Editing a nanobody against a HicA family toxin

The starting design is a nanobody (VHH) set against a largely helical patch on a type II toxin-antitoxin system HicA family toxin from Acidobacteriota. All structures and outcomes here are computed predictions, untested by experiment.

Target: MSKCEKLLAKAKGSTNNFRFADLCKLAECYGWDLKNQEGSHRIYKNAELDVTHGCRQTFQNENGKAKPYQVKQLLSAIEHLEVKNEK

Starting nanobody: EVQLVESGGGLVRAGGSLRLSCAASLRSPNDNILASGWFRQDPGKEREFVAAIAWFGGVTSYPDSVKGRFTISKDNARNAVYLQMNNLKPEDTAVYYCAVKRFSGGRGREFKYWGQGTQVTVSS

Predicted starting complex, target first:
């Protein structure tokens, strides 16, 4: 499995104790690009999604840890990507 | 690695209903399936997207042509996916294919595994 596949599987297994750096890398794996960084916050955008499906993701660094709800929000947005390419 | 078997097709009158099933054989319960879907194809035409469902959270997607009439669902414990087709129309006549999308090649979001198809025929 690639690093991206391993990160996805880890996040799906548990959103608790997920590292902040890993959350950012997981987002980058699926096409989110860092657009702004303010204090402990990073703002990512993915042009493949609209605003209602998680185009924008905001992640907060809590002493090297990701907030579980932000991991869950990214997972939901990845699901929208997974079903989006159906034409 | 993934084998898909469709069932539930047949002949039905317009306005009727059918329920398609797709059983997936996986080598491991931790295989990296991302989504399952249904596609349909008339002879000599391109394959048409019908429905997709995300494997974990169950987010769904449908084209306008079937929205409100067709419902995709899944049973992860049985590695099965279903398509409930209501208010069927003659234009829904096609071979219906079950497919799964795997994460492969880092960016792989393509449906790579396909069943053999099941015929659905809707008579006037």
């Amino acid at each position: 499995m690639s690093k991206c596949e391993k990160l996805l599987a880890k996040a799906k297994g548990s959103t608790n104790n997920f590292r902040f750096a890993d959350l950012c890398k997981l987002a980058e794996c699926y096409g989110w690009d860092l657009k702004n960084q303010e204090g402990s916050h990073r703002i990512y955008k993915n042009a493949e999604l609209d605003v209602t499906h998680g185009c924008r993701q905001t992640f907060q660094n809590e002493n090297g840890k990701a907030k579980p709800y932000q991991v869950k929000q990214l997972l939901s947005a990845i699901e929208h990507l997974e079903v989006k390419n159906e034409k | 690695e993934v084998q898909l078997v469709e069932s539930g097709g047949g002949l039905v009158r317009a306005g009727g209903s059918l329920r398609l099933s797709c059983a997936a054989s996986l080598r491991s319960p931790n295989d990296n399936i991302l989504a399952s879907g249904w596609f349909r194809q008339d002879p000599g035409k391109e394959r048409e997207f019908v429905a997709a469902i995300a494997w974990f959270g169950g987010v769904t997607s449908y084209p306008d042509s079937v929205k409100g009439r067709f419902t995709i669902s899944k049973d992860n414990a049985r590695n099965a996916v279903y398509l409930q087709m209501n208010n069927l129309k003659p234009e829904d006549t096609a071979v219906y294919y079950c497919a799964v999308k795997r994460f492969s090649g880092g960016r792989g979001r393509e449906f790579k595994y396909w069943g053999q198809g099941t015929q659905v025929t809707v008579s006037s």

Numbering runs sequentially along each chain, with no antibody scheme. The nanobody's CDR2 lies against target E79, H80 and V83, CDR1 meets E82, and CDR3 reaches E5, Y30, E48 and E86. Edits are always in the nanobody, and each variant is built on and compared with the working design, the best so far.

1. Q: Is A52V+A54T+K101E+G106R predicted to be beneficial, detrimental or neutral? A: Highly detrimental. No reliable pose emerges. In CDR3, K101 hydrogen-bonds to target E82's backbone and forms a salt bridge with E86, so a negative charge there plausibly repels. Enlarging CDR2's A52 and A54 may also crowd target V83 and E79.

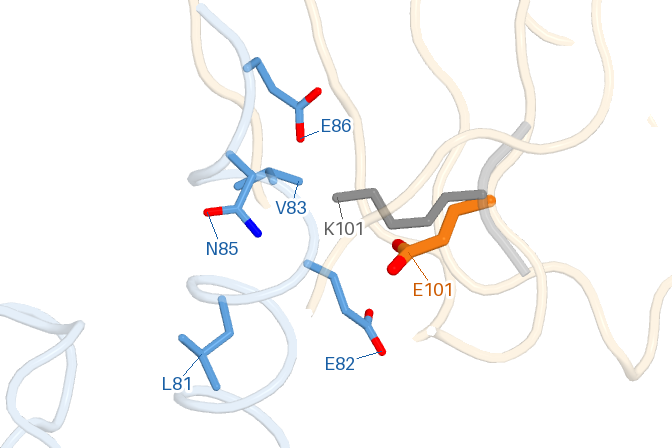
K101E overlaid on the earlier pose near E82 and E86, with the old side chain gray, the new one orange and target residues blue. These views use one predicted model apiece and draw its polar contacts as dashes; some don't hold up in repeat predictions, and the text doesn't count them.

2. Q: Will S61D+K101R let the binder engage the target more strongly, as modelled? A: No, less strongly. The placement becomes uncertain. Arginine keeps K101's charge but may fit differently beside target E82, while CDR2's D61 brings charge to a contact with hydrophobic target V83. Either could matter.

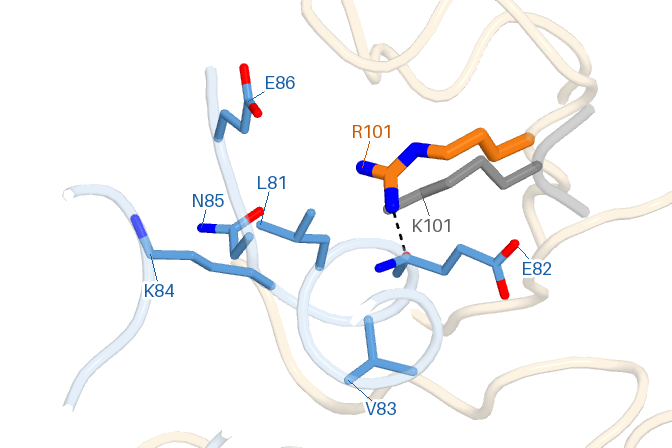
K101R near target E82 and E86.

3. Q: Would F103I+R107V be a stronger or weaker predicted binder? A: Weaker, it seems. No dependable pose is found. In CDR3, F103 rests on target C4, E5 and Y30, while R107 has no consistent partner. Losing the ring may cost packing in this setting.

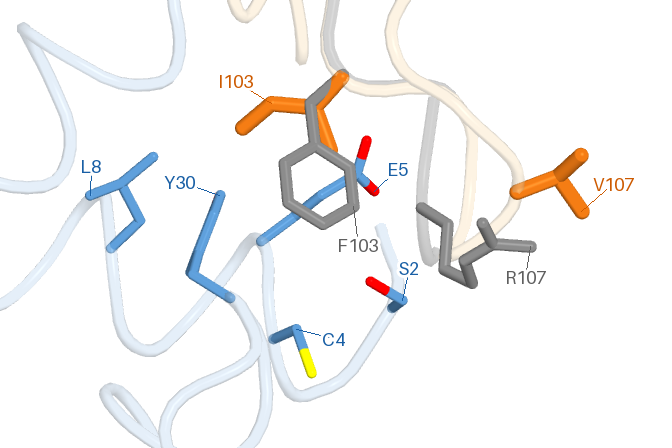
F103I+R107V overlaid on the earlier pose near target C4, E5 and Y30.

4. Q: Which predicted label fits I53V+A54H+G57L+S61I: beneficial, detrimental or neutral? A: Detrimental. All four edits lie in CDR2, and the pose becomes unreliable. A54 sits against target E79 and G57 makes a backbone hydrogen bond to it, so added bulk could disturb that close approach.

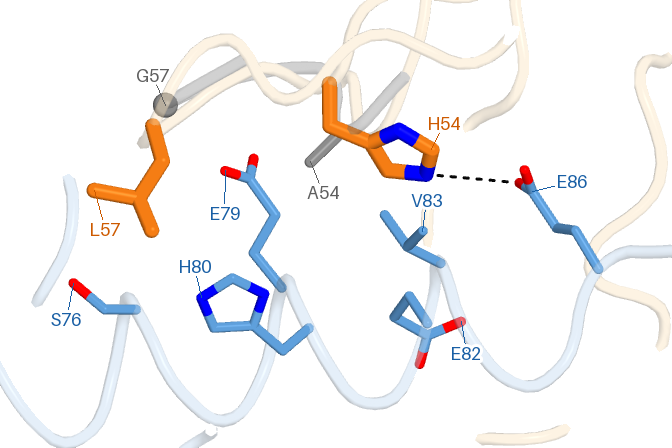
A54H+G57L near target E79 and H80.

5. Q: Is G57F+R107V expected to strengthen engagement? A: No, to weaken it. The binder has no clear placement. Replacing flexible G57 may disturb its bond to target E79 in this loop, though R107V is now shared by two losing variants.

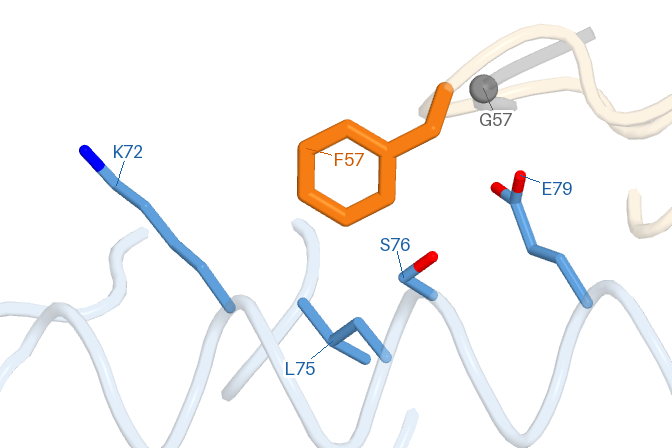
G57F near target K72, L75, S76 and E79.

6. Q: Would L34I+I53L+A54V+S61E make a stronger or weaker candidate in prediction? A: Much weaker. No trustworthy pose remains. CDR1's L34 and CDR2's A54 lie against target E82 and E79, and side chains that branch close to the backbone may fit poorly there.

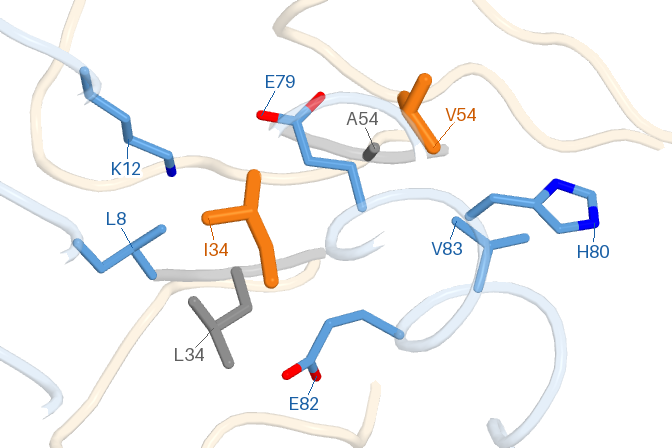
A54V+L34I near target E79 and E82.

7. Q: Is the computed effect of N32H+F56W+S61I+F111N beneficial, detrimental or neutral? A: Strongly detrimental. The edits span all three CDRs, changing the rings that meet target K12 (F56) and E86 (F111). With the new pose uncertain, contacts cannot identify the cause.

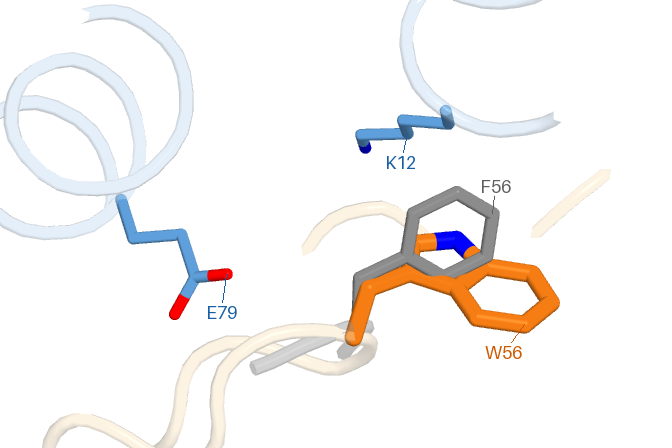
F56W overlaid on the earlier pose near target K12 and E79.

8. Q: Will A54G+F56N give stronger predicted engagement? A: Yes, stronger. G54 only grazes target E79 and V83, and N56 trades F56's contact with K12 for a backbone hydrogen bond to E79. The binder's W55 now packs against target K12 and L75, and its L34 against L8. Less bulk may let CDR2 settle closer, though the two edits are not separated. This becomes the working design.

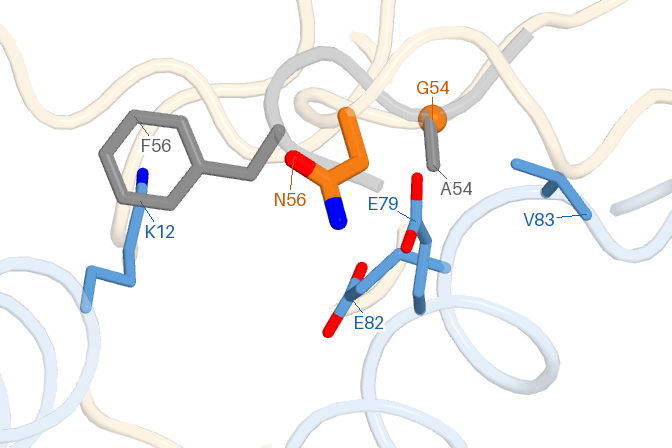
A54G+F56N near target K12, E79 and V83.

9. Q: Would G54A+F103I be a stronger or weaker predicted candidate? A: Far weaker. The pose is no longer dependable. Restoring a methyl group at 54 may undo CDR2's fit beside target E79, but F103's contact with target E5 is altered too.

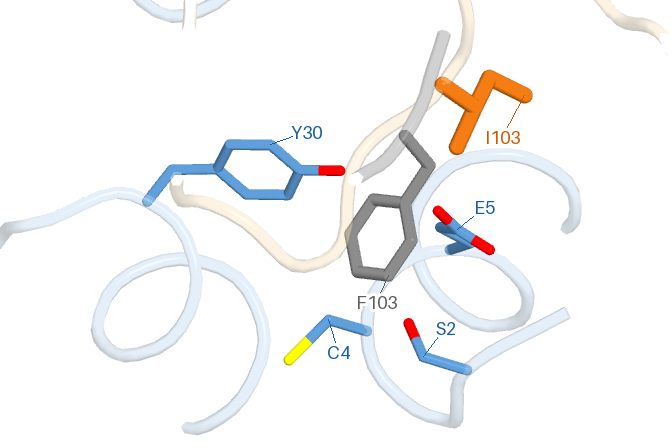
F103I near target C4, E5 and Y30.

10. Q: Is L34T+W55V modelled as beneficial, detrimental or neutral? A: Very detrimental. No convincing pose appears. L34 covers target L8 and E82, and W55 spans K12, L75, I78 and E79. Shrinking both probably removes much of the buried hydrophobic surface.

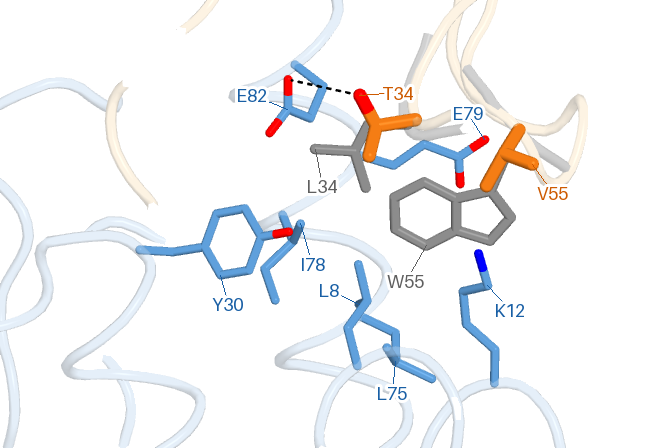
W55V+L34T near target L8, K12, L75 and E82.

11. Q: Will G54N+R107Y tighten predicted binding? A: No, it loosens it greatly. The placement is unreliable. R107 only brushes target C29 and G31, so crowding at 54 beside target E79 is a tempting, though unproven, explanation.

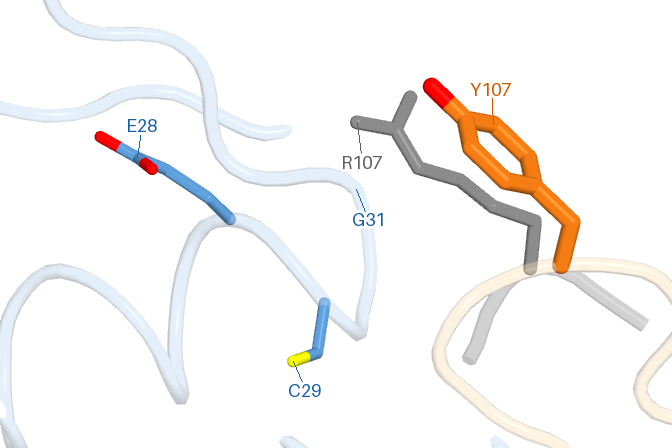
R107Y overlaid on the earlier pose near target C29 and G31.

12. Q: Should V59H+K101T be a stronger or weaker binder, by prediction? A: Much weaker. No firm pose results. Threonine cannot keep K101's salt bridges with target E82 and E86, and histidine may suit V59's niche among target E79, H80 and V83 poorly.

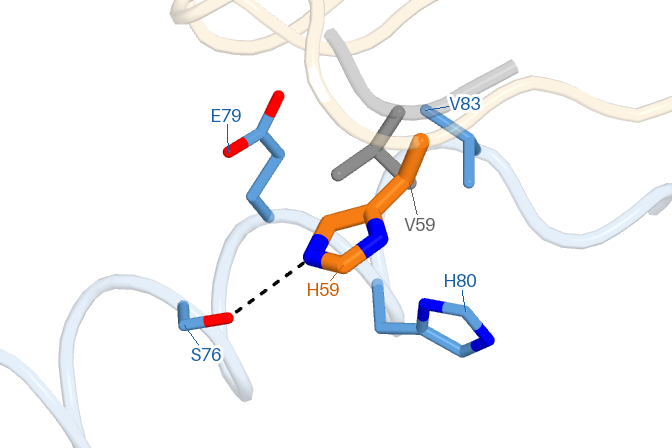
V59H near target E79, H80 and V83.

13. Q: Is N30Y+I33T+A52G+F103V computed to be beneficial, detrimental or neutral? A: Detrimental. CDR1's T33 gains a backbone hydrogen bond to target K12, and V103 still meets E5. However, G52 gives up the packing on target V83, and Y30 in the binder finds no lasting partner. The lost packing may outweigh the new bond.

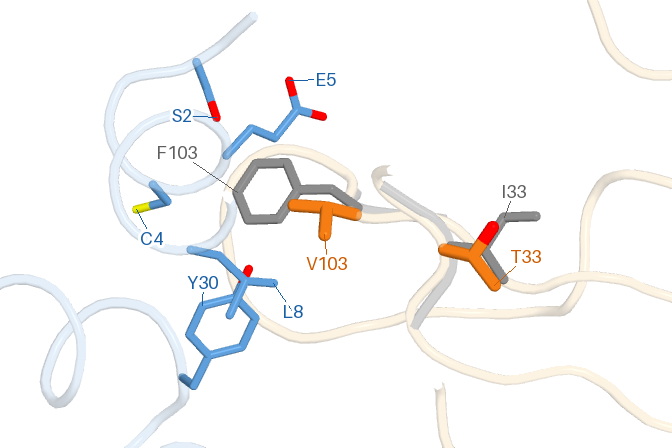
F103V+I33T near target E5, L8 and Y30.

14. Q: Will D31L+I33D+G58R+F103Y engage more strongly in the model? A: No, less strongly. D33 and R58 make backbone hydrogen bonds to target K12 and E79, and Y103 moves from E5 to Y30 and E82. Despite further new bonds from CDR2, L34 leaves target L8 and E82, and W55 leaves I78. Hydrogen bonds apparently fail to repay that packing.

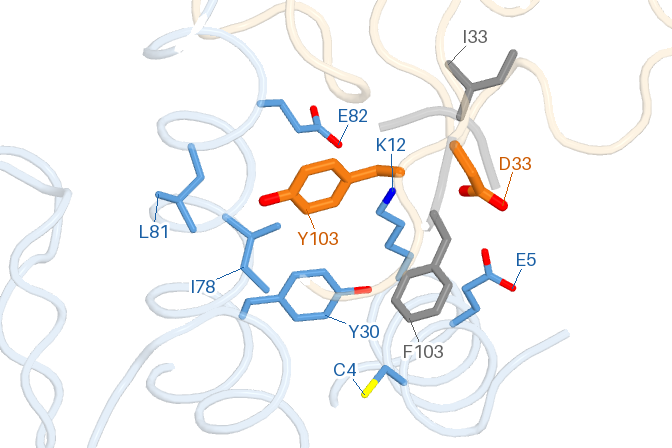
F103Y+I33D near target K12, Y30 and E82.

15. Q: Would L34K+R109L be a stronger or weaker predicted candidate? A: Far weaker. The pose becomes doubtful. Lysine puts a charge where L34 meets hydrophobic target L8, and leucine cannot keep CDR3's salt bridge from R109 to target E48. Both could hurt.

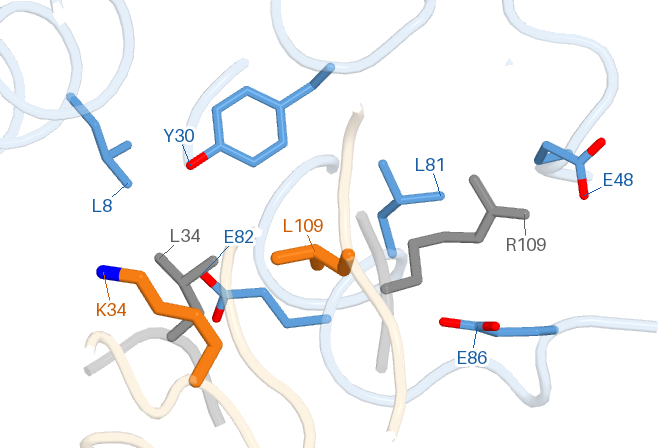
R109L+L34K near target L8, E48 and E82.

16. Q: Is V59I+S61E predicted to be beneficial, detrimental or neutral? A: Beneficial. I59 still meets target E79, H80 and V83, and E61 still meets V83, while R109 loses contact with L81. Longer side chains may fill the space better, but the contacts do not explain the gain. Both edits enter the working design.

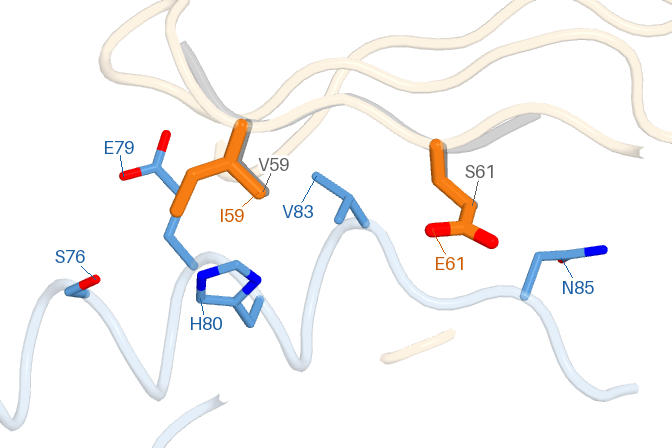
V59I+S61E near target E79, H80 and V83.

17. Q: Will L34Y+G54F+I59V+R109W improve predicted engagement? A: No, it falls sharply. No credible pose survives. Large rings replace L34's contact with target L8 and E82, the tiny G54 beside E79, and R109's salt bridge to E48. Crowding is plausible, and V59 also reverses a recent edit.

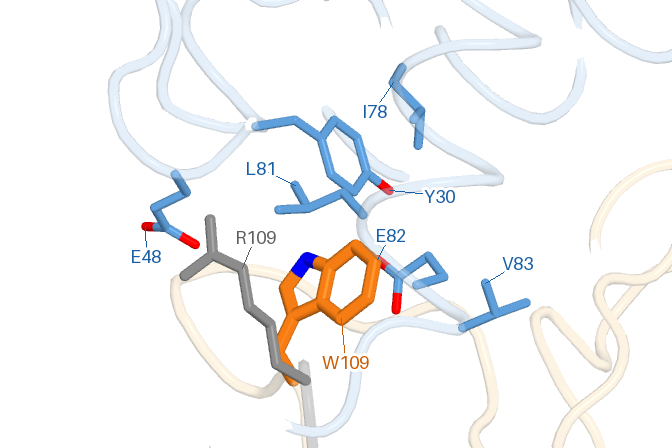
R109W overlaid on the earlier pose near target Y30, E48 and L81.

18. Q: Would N32I+G57F+F103I+G105A be a stronger or weaker predicted binder? A: Stronger, it seems. The pose shifts. CDR1's I32 packs on target A9, which N32 only grazed. F57 goes from glycine's slight touch on target E79 to covering K72, L75, S76 and E79. I103 extends from target E5 to M1, L8 and A9, and A105 gains a backbone hydrogen bond to E5.

N56 picks up target K12 and framework F39 reaches N85, while W55 leaves K12 and L75, and L34 leaves L8. Broader nonpolar cover of the helices may explain the gain. G57F and F103I both appeared in losing variants, so their value probably depends on the surrounding edits. All four join the working design.

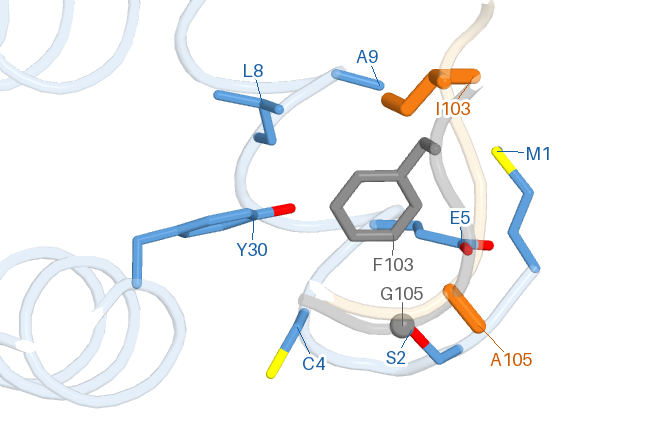
F103I+G105A near target M1, E5, L8 and A9.

19. Q: Is G58S+A105S modelled as beneficial, detrimental or neutral? A: About neutral. S58 keeps G58's backbone hydrogen bond to target E79. S105 loses the bond to target E5 and N56 stops packing on K12, suggesting that neither contact is essential. The working design stays unchanged.

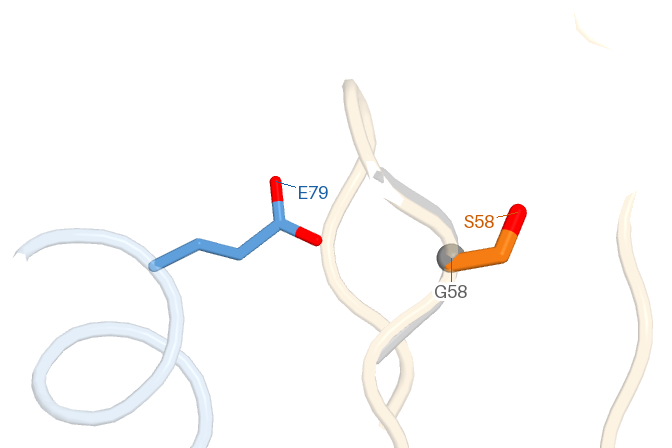
G58S beside target E79.

The best design is variant 18, carrying N32I+A54G+F56N+G57F+V59I+S61E+F103I+G105A. It is predicted to bind far better than the start, with a confidently modelled interface.

Final nanobody: EVQLVESGGGLVRAGGSLRLSCAASLRSPNDIILASGWFRQDPGKEREFVAAIGWNFGITEYPDSVKGRFTISKDNARNAVYLQMNNLKPEDTAVYYCAVKRISAGRGREFKYWGQGTQVTVSS

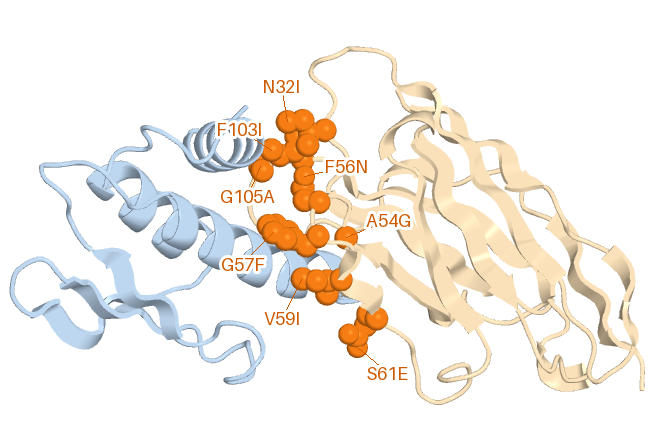
The final complex, with the target pale blue, the binder pale orange and side chains that differ from the start as orange spheres.

What does this target want? The predictions favor a CDR2 whose residues 56 to 59 make backbone hydrogen bonds to target E79, with glycine at 54 and a small polar N56 reaching K12. They favor nonpolar side chains against the helices: F57 by target L75, I59 by H80, A52 by V83, L34 by K12 and E82, I32 by A9, and I103 by E5 and L8. Positive side chains suit the acidic spots, with K101 at target E82's backbone and R107 bridging to E48 in the final pose. Position 58 tolerates serine.

The predictions disfavor bulk at 54, replacing L34 or K101, shrinking W55, and trading packing for extra hydrogen bonds. Every variant changes several residues, so these preferences remain inferences from combinations.